The starting design was a 90-residue helical minibinder set against the molybdopterin synthase sulfur carrier subunit from Caldilineaceae.

Target sequence: MEVRVRLFATLRQQAGWSQQPLTLPDGATLRDALAEIDRQYPALSIGTRTFYAAVNQEYAKGEQLLRDGDEVAIFPPVSGGGIDERMTRWQDDGTAG

Starting design: PSMADLSPEQLTALMRFFFFLDGKSEGEPEFFNNEEAFEKKAREMFKDSKLLLKTVLAAYKDNKEIMKKYKDETVAMAKIYNAILEKLAQ

Predicted complex (target, then binder):
């Protein structure tokens, strides 16, 4: 299946693009998509950052199942306080969910 | 207030507002200098969250004069994005 990845804020500046397609296995989750983005675009440091994500313009967590044609948006955090529980931390237990 | 205090519905509303601003930065960049239009849209999109509305309007008010100096719409979008999140992150 194919999804569209949209980057916001500093991620867009770091990548040099705002939107790109991403091919995933059928049955992939948001966590799987984030792992693949990190692999294809390591300069974004997705694997070492905290962020919020949306699927089809709706807040989503890593266990959300994806479908062909979905849009995955990534919103990096701003400088400031610590990590809150609603941020998607893709390095949290990838098998639990 | 912080983003840890936002419900999934509030996070969705905020993300949809960022999508809206992103579209304006591409198609109507002067929107960021139009205080009346910005406030009208914010009141529409955050009608169910006084917290988000106040936060978004405060971030805009604090940065509107600086945004008038930016000629690049990508910079204006990044500025308001960061200002909103800074008010929420603490």
């Amino acid at each position: 299946m194919e999804v569209r990845v949209r980057l916001f804020a500093t991620l867009r500046q770091q990548a040099g693009w705002s939107q790109q397609p991403l091919t995933l296995p059928d049955g992939a989750t948001l966590r799987d998509a984030l792992a693949e983005i990190d692999r294809q675009y390591p300069a974004l440091s997705i694997g070492t950052r905290t962020f919020y994500a949306a699927v089809n313009q709706e807040y989503a967590k890593g266990e959300q199942l994806l479908r062909d044609g979905d849009e995955v948006a990534i919103f990096p955090p701003v400088s400031g306080g610590g990590i809150d529980e609603r941020m998607t931390r893709w390095q949290d237990d990838g098998t639990a969910g | 207030p912080s983003m840890a205090d936002l419900s999934p519905e509030q996070l969705t509303a905020l993300m949809r507002f960022f999508f809206f601003l992103d579209g304006k930065s591409e198609g109507e960049p002067e929107f960021f200098n139009n205080e009346e239009a910005f406030e009208k849209k914010a009141r529409e999109m955050f009608k169910d969250s006084k917290l988000l509305l106040k936060t978004v309007l405060a971030a805009y008010k604090d940065n509107k004069e600086i945004m008038k100096k930016y000629k690049d719409e990508t910079v204006a979008m990044a500025k308001i994005y960061n200002a909103i999140l800074e008010k929420l992150a603490q």

All the structures and outcomes that follow were computed, and none was measured.

The binder lay on the target mainly through helix 1. Its L11, M15, F18 and F19 covered a largely nonpolar surface that included target F8, Y52, Y59 and F75. Around the rim, binder T12 and R16 hydrogen-bonded to the backbone of target Y59 and Q57, and binder D22 paired with target R6 and R12. Helix 5 added a second foothold, with Y81 against target A9, F75 and P76. This design served as the current lead at the outset.

The first design, S7L with Y81R, looked like a worse binder in the prediction. Position 7 made no lasting contact either way. The arginine kept only target A9, giving up the tyrosine's packing on F75 and P76 and its hydrogen bond to the P76 backbone. The binder shifted, and its F18 and M77 left target F8. A flexible, charged chain was probably a poor substitute for the ring.

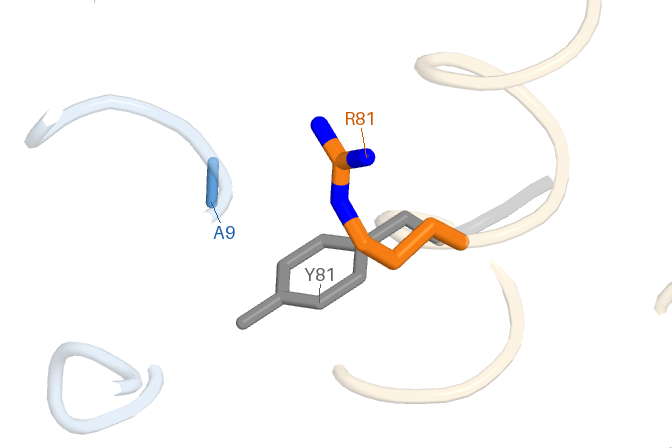
Y81R beside target A9, with the old binder laid onto the new pose, the old side chain gray, the new one orange and the target blue. Here and below, any dashes link polar atoms that lie close in one sampled model; some don't hold up in repeat predictions, and the text doesn't count them.

Honestly, the A89N and Q90S mutant looked like a wash for predicted binding. At the end of helix 5, N89 picked up target V78, while position 90 stayed free. That peripheral touch apparently added little, and neither replacement was kept.

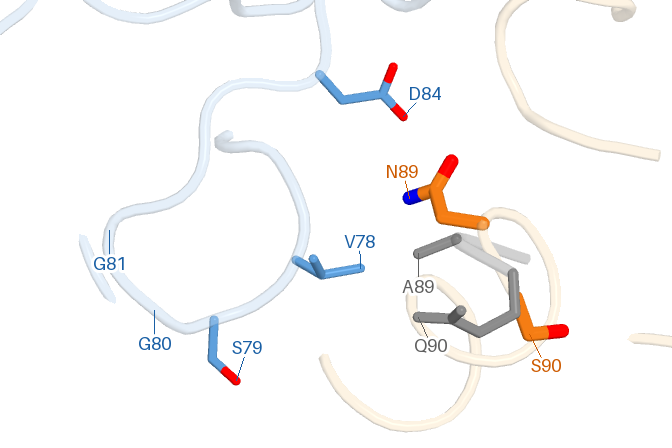
A89N and Q90S with target V78, S79, G80, G81 and D84.

If I had to sum up the prediction for P8E with R16M, it would be much worse. No reliable pose emerged. Binder P8 had only grazed target Y59, whereas R16 had lain against Q57 and bonded to its backbone. Methionine's side chain cannot donate that bond, a plausible cost, though the proline's loss may also have mattered.

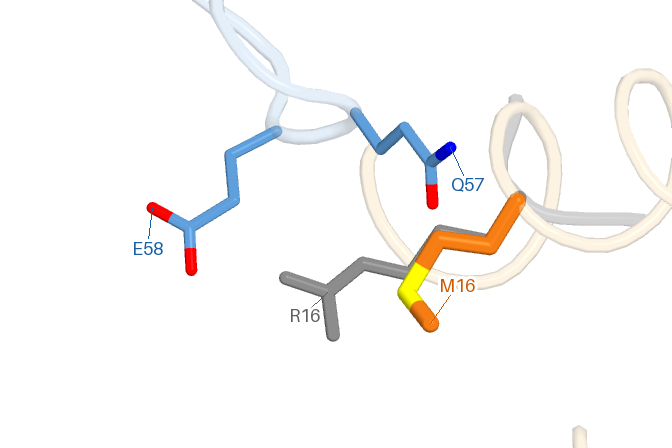
R16M with target Q57 and E58.

In the calculations, L6M with D22N appeared to compromise binding. Neither residue at position 6 engaged the target. N22 still lay on target F8 and hydrogen-bonded to R12, but the salt bridges to R6 and R12 were gone. A neutral amide presumably suited that pair of arginines less well than a carboxylate.

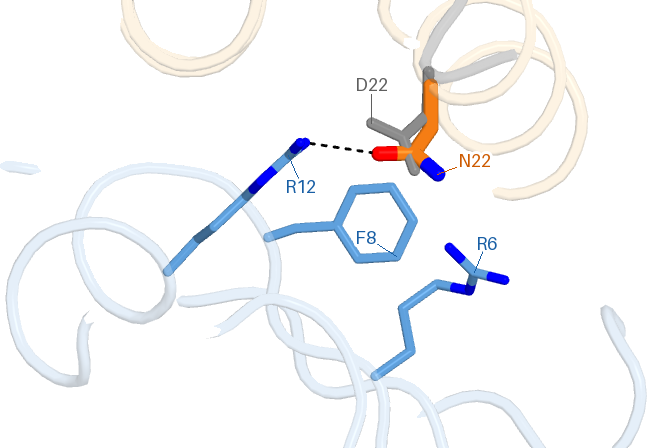
D22N with target R6, F8 and R12.

Swapping in T12Q and A89S left a weaker predicted binder. Position 89 remained out of contact. Q12 retained the threonine's contacts with target E58 and Y59 and also bonded to the Q57 backbone, but binder R16 lost its hold on Q57, and M15 came off target A54. The longer side chain may simply have displaced a useful neighbor.

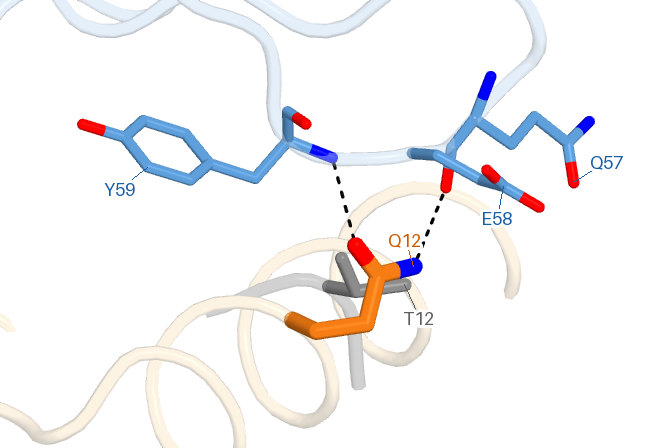
T12Q with target Q57, E58 and Y59.

With D5S and T12I, the binder was expected to bind about as tightly. Position 5 had no steady partner. I12 traded the backbone hydrogen bond and E58 contact for packing on target Y59. As the binder moved, its M15 left target Y52, A53 and A54, while its E26 reached target R6 and Q19. Gains and losses seemed to cancel, and the starting design stayed ahead.

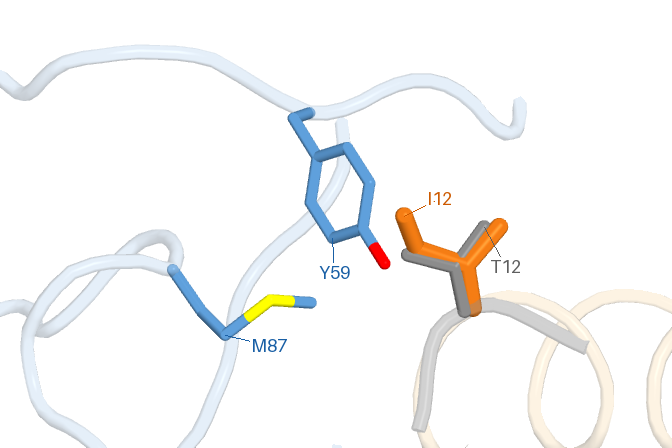
T12I with target Y59 and M87, the old binder laid onto the new pose.

The F19I and E26K variant looked like a better binder in the prediction, and became the current lead. I19 kept target F8, Q57 and F75 but let go of R6, E71 and A73. K26 sat near target R6 and R12, ordinarily an unfavorable meeting of like charges. The binder resettled, bringing its P8 onto target Y59 and its E73 into a salt bridge with target R12, while Y81 left A9 and F75. The smaller side chain may have allowed better seating, but neither replacement was tested alone.

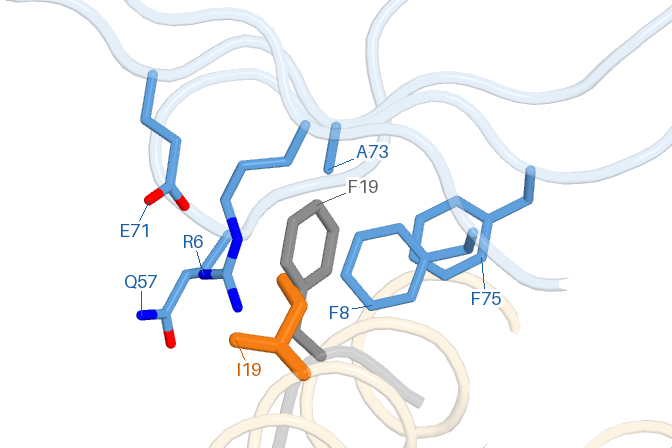
F19I with target R6, F8, Q57, E71, A73 and F75, the old binder laid onto the new pose.

The I19Q and L85A mutant looked like a step backward for modelled binding. Of the isoleucine's partners, Q19 kept only target F8. A85 touched target V78, which the leucine had not steadily done in the current lead, and the shifted binder lost its E73 salt bridge. A polar amide was probably ill suited to the aromatic surface under position 19.

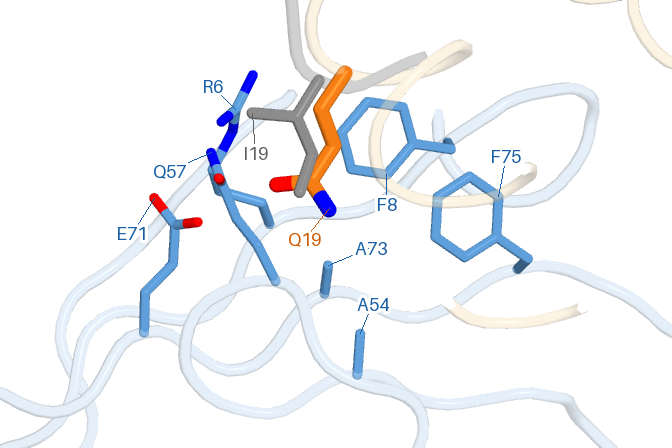
I19Q with target R6, F8, A54, Q57, E71, A73 and F75.

In a word, the prediction for F18V with D22E was worse. V18 touched target F8 as well as F75, and E22 preserved both salt bridges, so the local contacts did not explain it. The binder did move, taking its P8 off target Y59. Perhaps the longer acid or the smaller hydrophobe altered how helix 1 sat.

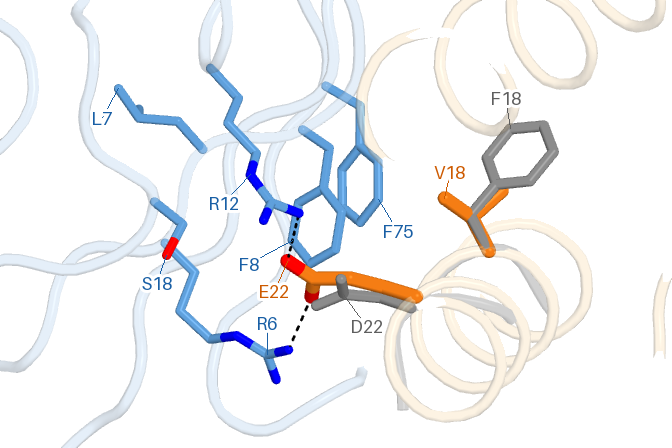
F18V and D22E with target R6, L7, F8, R12, S18 and F75.

By the computation, R16W with Y81F appeared to compromise binding severely, leaving no dependable pose. In the current lead, R16 had bonded to the target's Q57 backbone and Y81 had rested on V78. Tryptophan put a bulky ring in place of a flexible cation, and phenylalanine removed a hydroxyl. Both designs that replaced R16 had fared very poorly, which suggested it mattered without isolating it.

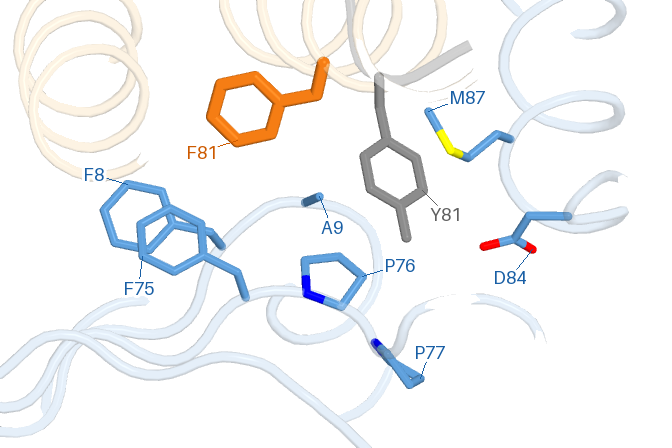
Y81F with target F8, A9, F75, P76, P77, D84 and M87, the variant laid onto the earlier design's pose.

Swapping in P8F and N82I gave a far weaker predicted binder, again without a trustworthy pose. P8 had rested on target Y59, while N82 had no regular partner. Proline often suits the start of a helix, and losing it here, as in P8E, may have disturbed the approach of helix 1.

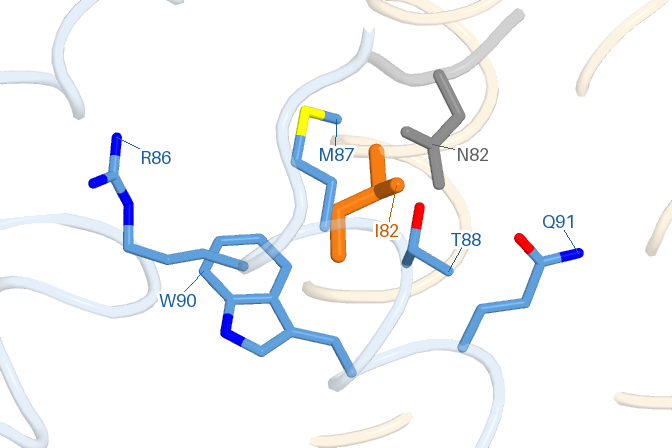
N82I with target R86, M87, T88, W90 and Q91, the variant laid onto the earlier design's pose.

With M15F and Y70E, the binder was expected to bind less tightly. F15 kept target Y52, A54, Y59 and F75 but lost A53, and position 70 gave up a faint touch on target D93. The pose changed, breaking the backbone hydrogen bond from binder A4 to target Y52. A rigid ring probably fitted this hollow less well than pliable methionine.

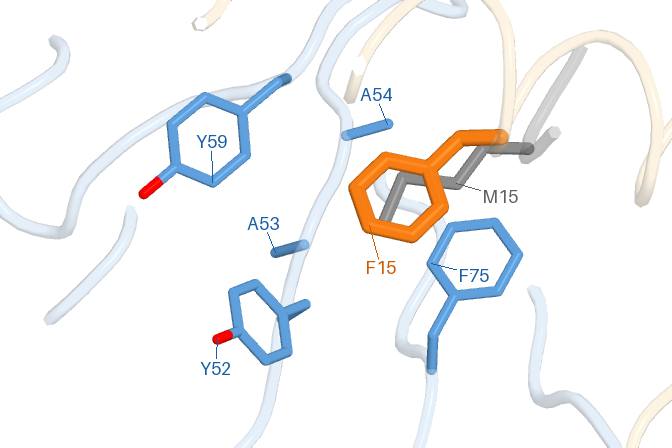
M15F with target Y52, A53, A54, Y59 and F75.

The K26L and E73R variant looked like a worse binder in the model. L26 removed the positive charge near target R6 and R12, but R73 forfeited the salt bridge to R12, and neither new residue held the target. Binder P8, T74 and M77 also lost contacts. Any relief from repulsion was apparently outweighed.

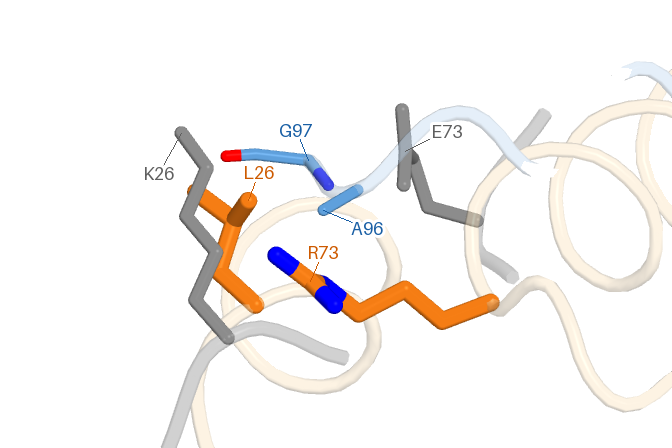
E73R and K26L with target A96 and G97, the old binder laid onto the new pose.

The T12N and T74D mutant looked like a long step backward for predicted binding. N12 reproduced the threonine's contacts with target E58 and Y59. D74 exchanged packing on target A9 for a salt bridge to R12, which binder E73 lost, and P8 slipped off target Y59. These modest changes did not account for so large a drop.

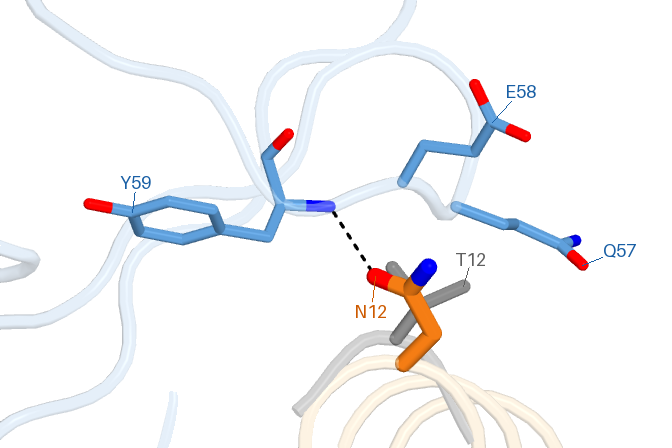
T12N with target Q57, E58 and Y59.

My one-word summary of the prediction for L11K with I19T would be worse. K11 still lay on target Y52 and Y59, though it brought a charge to that aromatic patch. T19 kept only target Q57, losing F8 and F75. As with glutamine, a polar residue at position 19 seemed to cover the rings poorly.

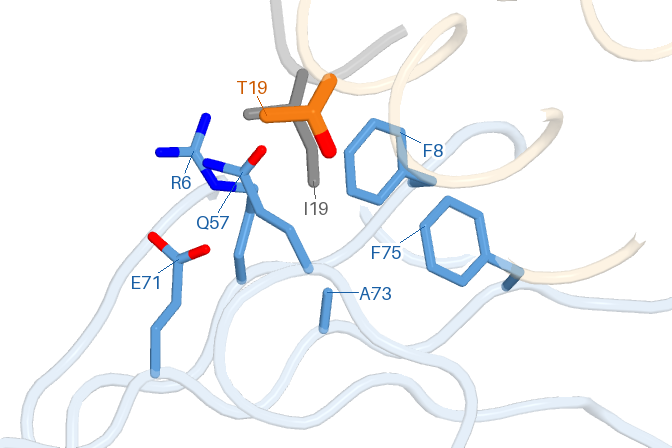
I19T with target R6, F8, Q57, E71, A73 and F75.

Computationally, A4T with F18M appeared neutral and was not carried forward. T4 preserved the hydrogen bond to target Y52, which came from the binder's backbone. M18 touched both target F8 and F75, while binder I19 left F75 and Y81 returned to it. A sizeable hydrophobe seemed sufficient at position 18, even without a ring.

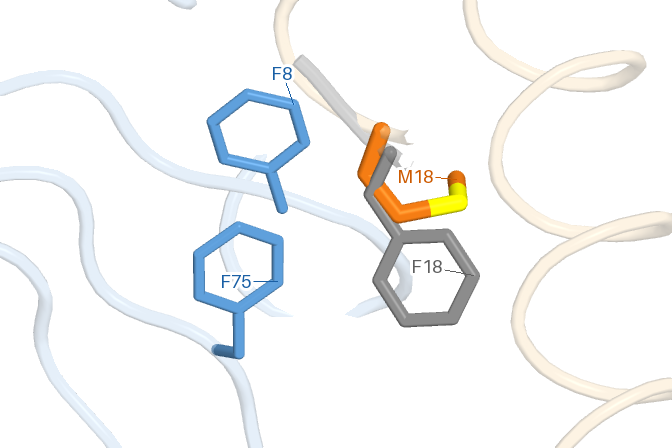
F18M with target F8 and F75.

Swapping in G23E and K79V made a stronger predicted binder, which became the current lead. Where glycine had offered nothing, E23 formed a salt bridge with target R6. Position 79 had no stable contact before or after. In the adjusted pose, binder R16 paired with target E58, F18 regained F8 and I19 reached R6, although E73 lost R12. The new charge pair was the likeliest contributor, and glutamate also favors a helix more than glycine does, but V79 could not be discounted.

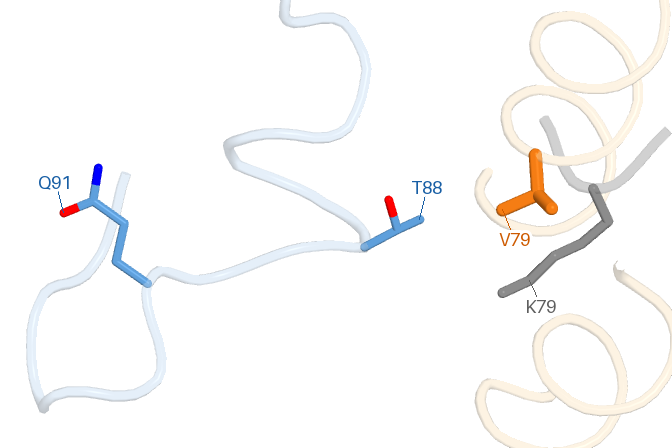
K79V with target T88 and Q91.

With A4Y and Y70Q, the binder was expected to bind less tightly. Y4 merely brushed target Y52 and R89, and the backbone hydrogen bond was lost. Position 70 stayed clear of the target. Binder N82 and L85 left target S79 and P77, although E86 gained V78. Since threonine had been tolerated at position 4, the ring was perhaps too bulky for that loop.

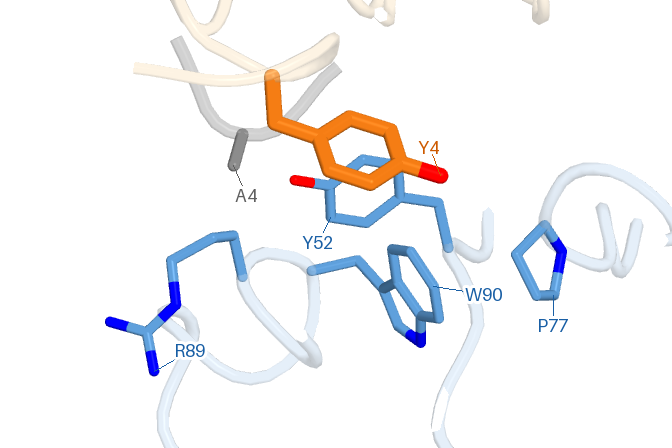
A4Y with target Y52, P77, R89 and W90, the old binder laid onto the new pose.

The best design overall carried F19I, G23E, E26K and K79V. It was predicted to bind far better than the start, with a confidently modelled interface.

Final design: PSMADLSPEQLTALMRFFIFLDEKSKGEPEFFNNEEAFEKKAREMFKDSKLLLKTVLAAYKDNKEIMKKYKDETVAMAVIYNAILEKLAQ

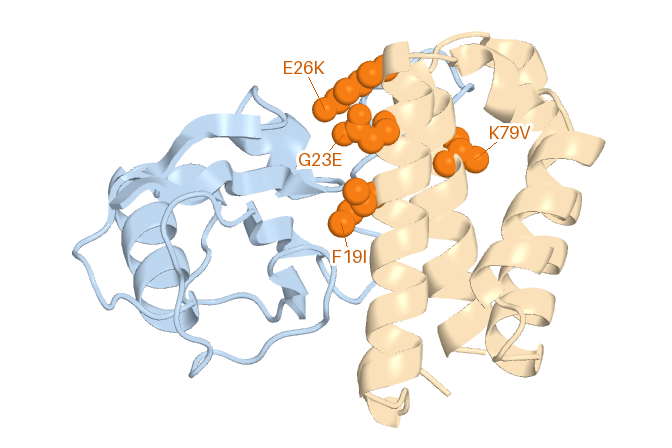
The whole final complex, with the target pale blue, the binder pale orange and side chains that differ from the start as orange spheres.

The predictions favored a nonpolar stripe along binder helix 1: leucine at 11 against target Y52 and Y59, flexible methionine at 15 over Y52, A53, A54, Y59 and F75, phenylalanine or methionine at 18, and isoleucine at 19 against F8 and F75. Around it they favored aspartate at binder 22 and glutamate at 23 facing the target's arginines, arginine at 16 for target Q57 and E58, and proline at 8 and threonine, or possibly isoleucine, at 12 beside target Y59. On helix 5, they favored keeping tyrosine at 81 against target F8, A9, F75 and P76.

Designs were predicted to suffer when they put polar residues at binder 11 or 19, rings at 4 or 15, or amides at 12, or when they replaced P8, R16, D22 or Y81. Because every replacement came paired with another, these preferences remained inferences, and K26, beside the target's positive charges, may simply have been a passenger.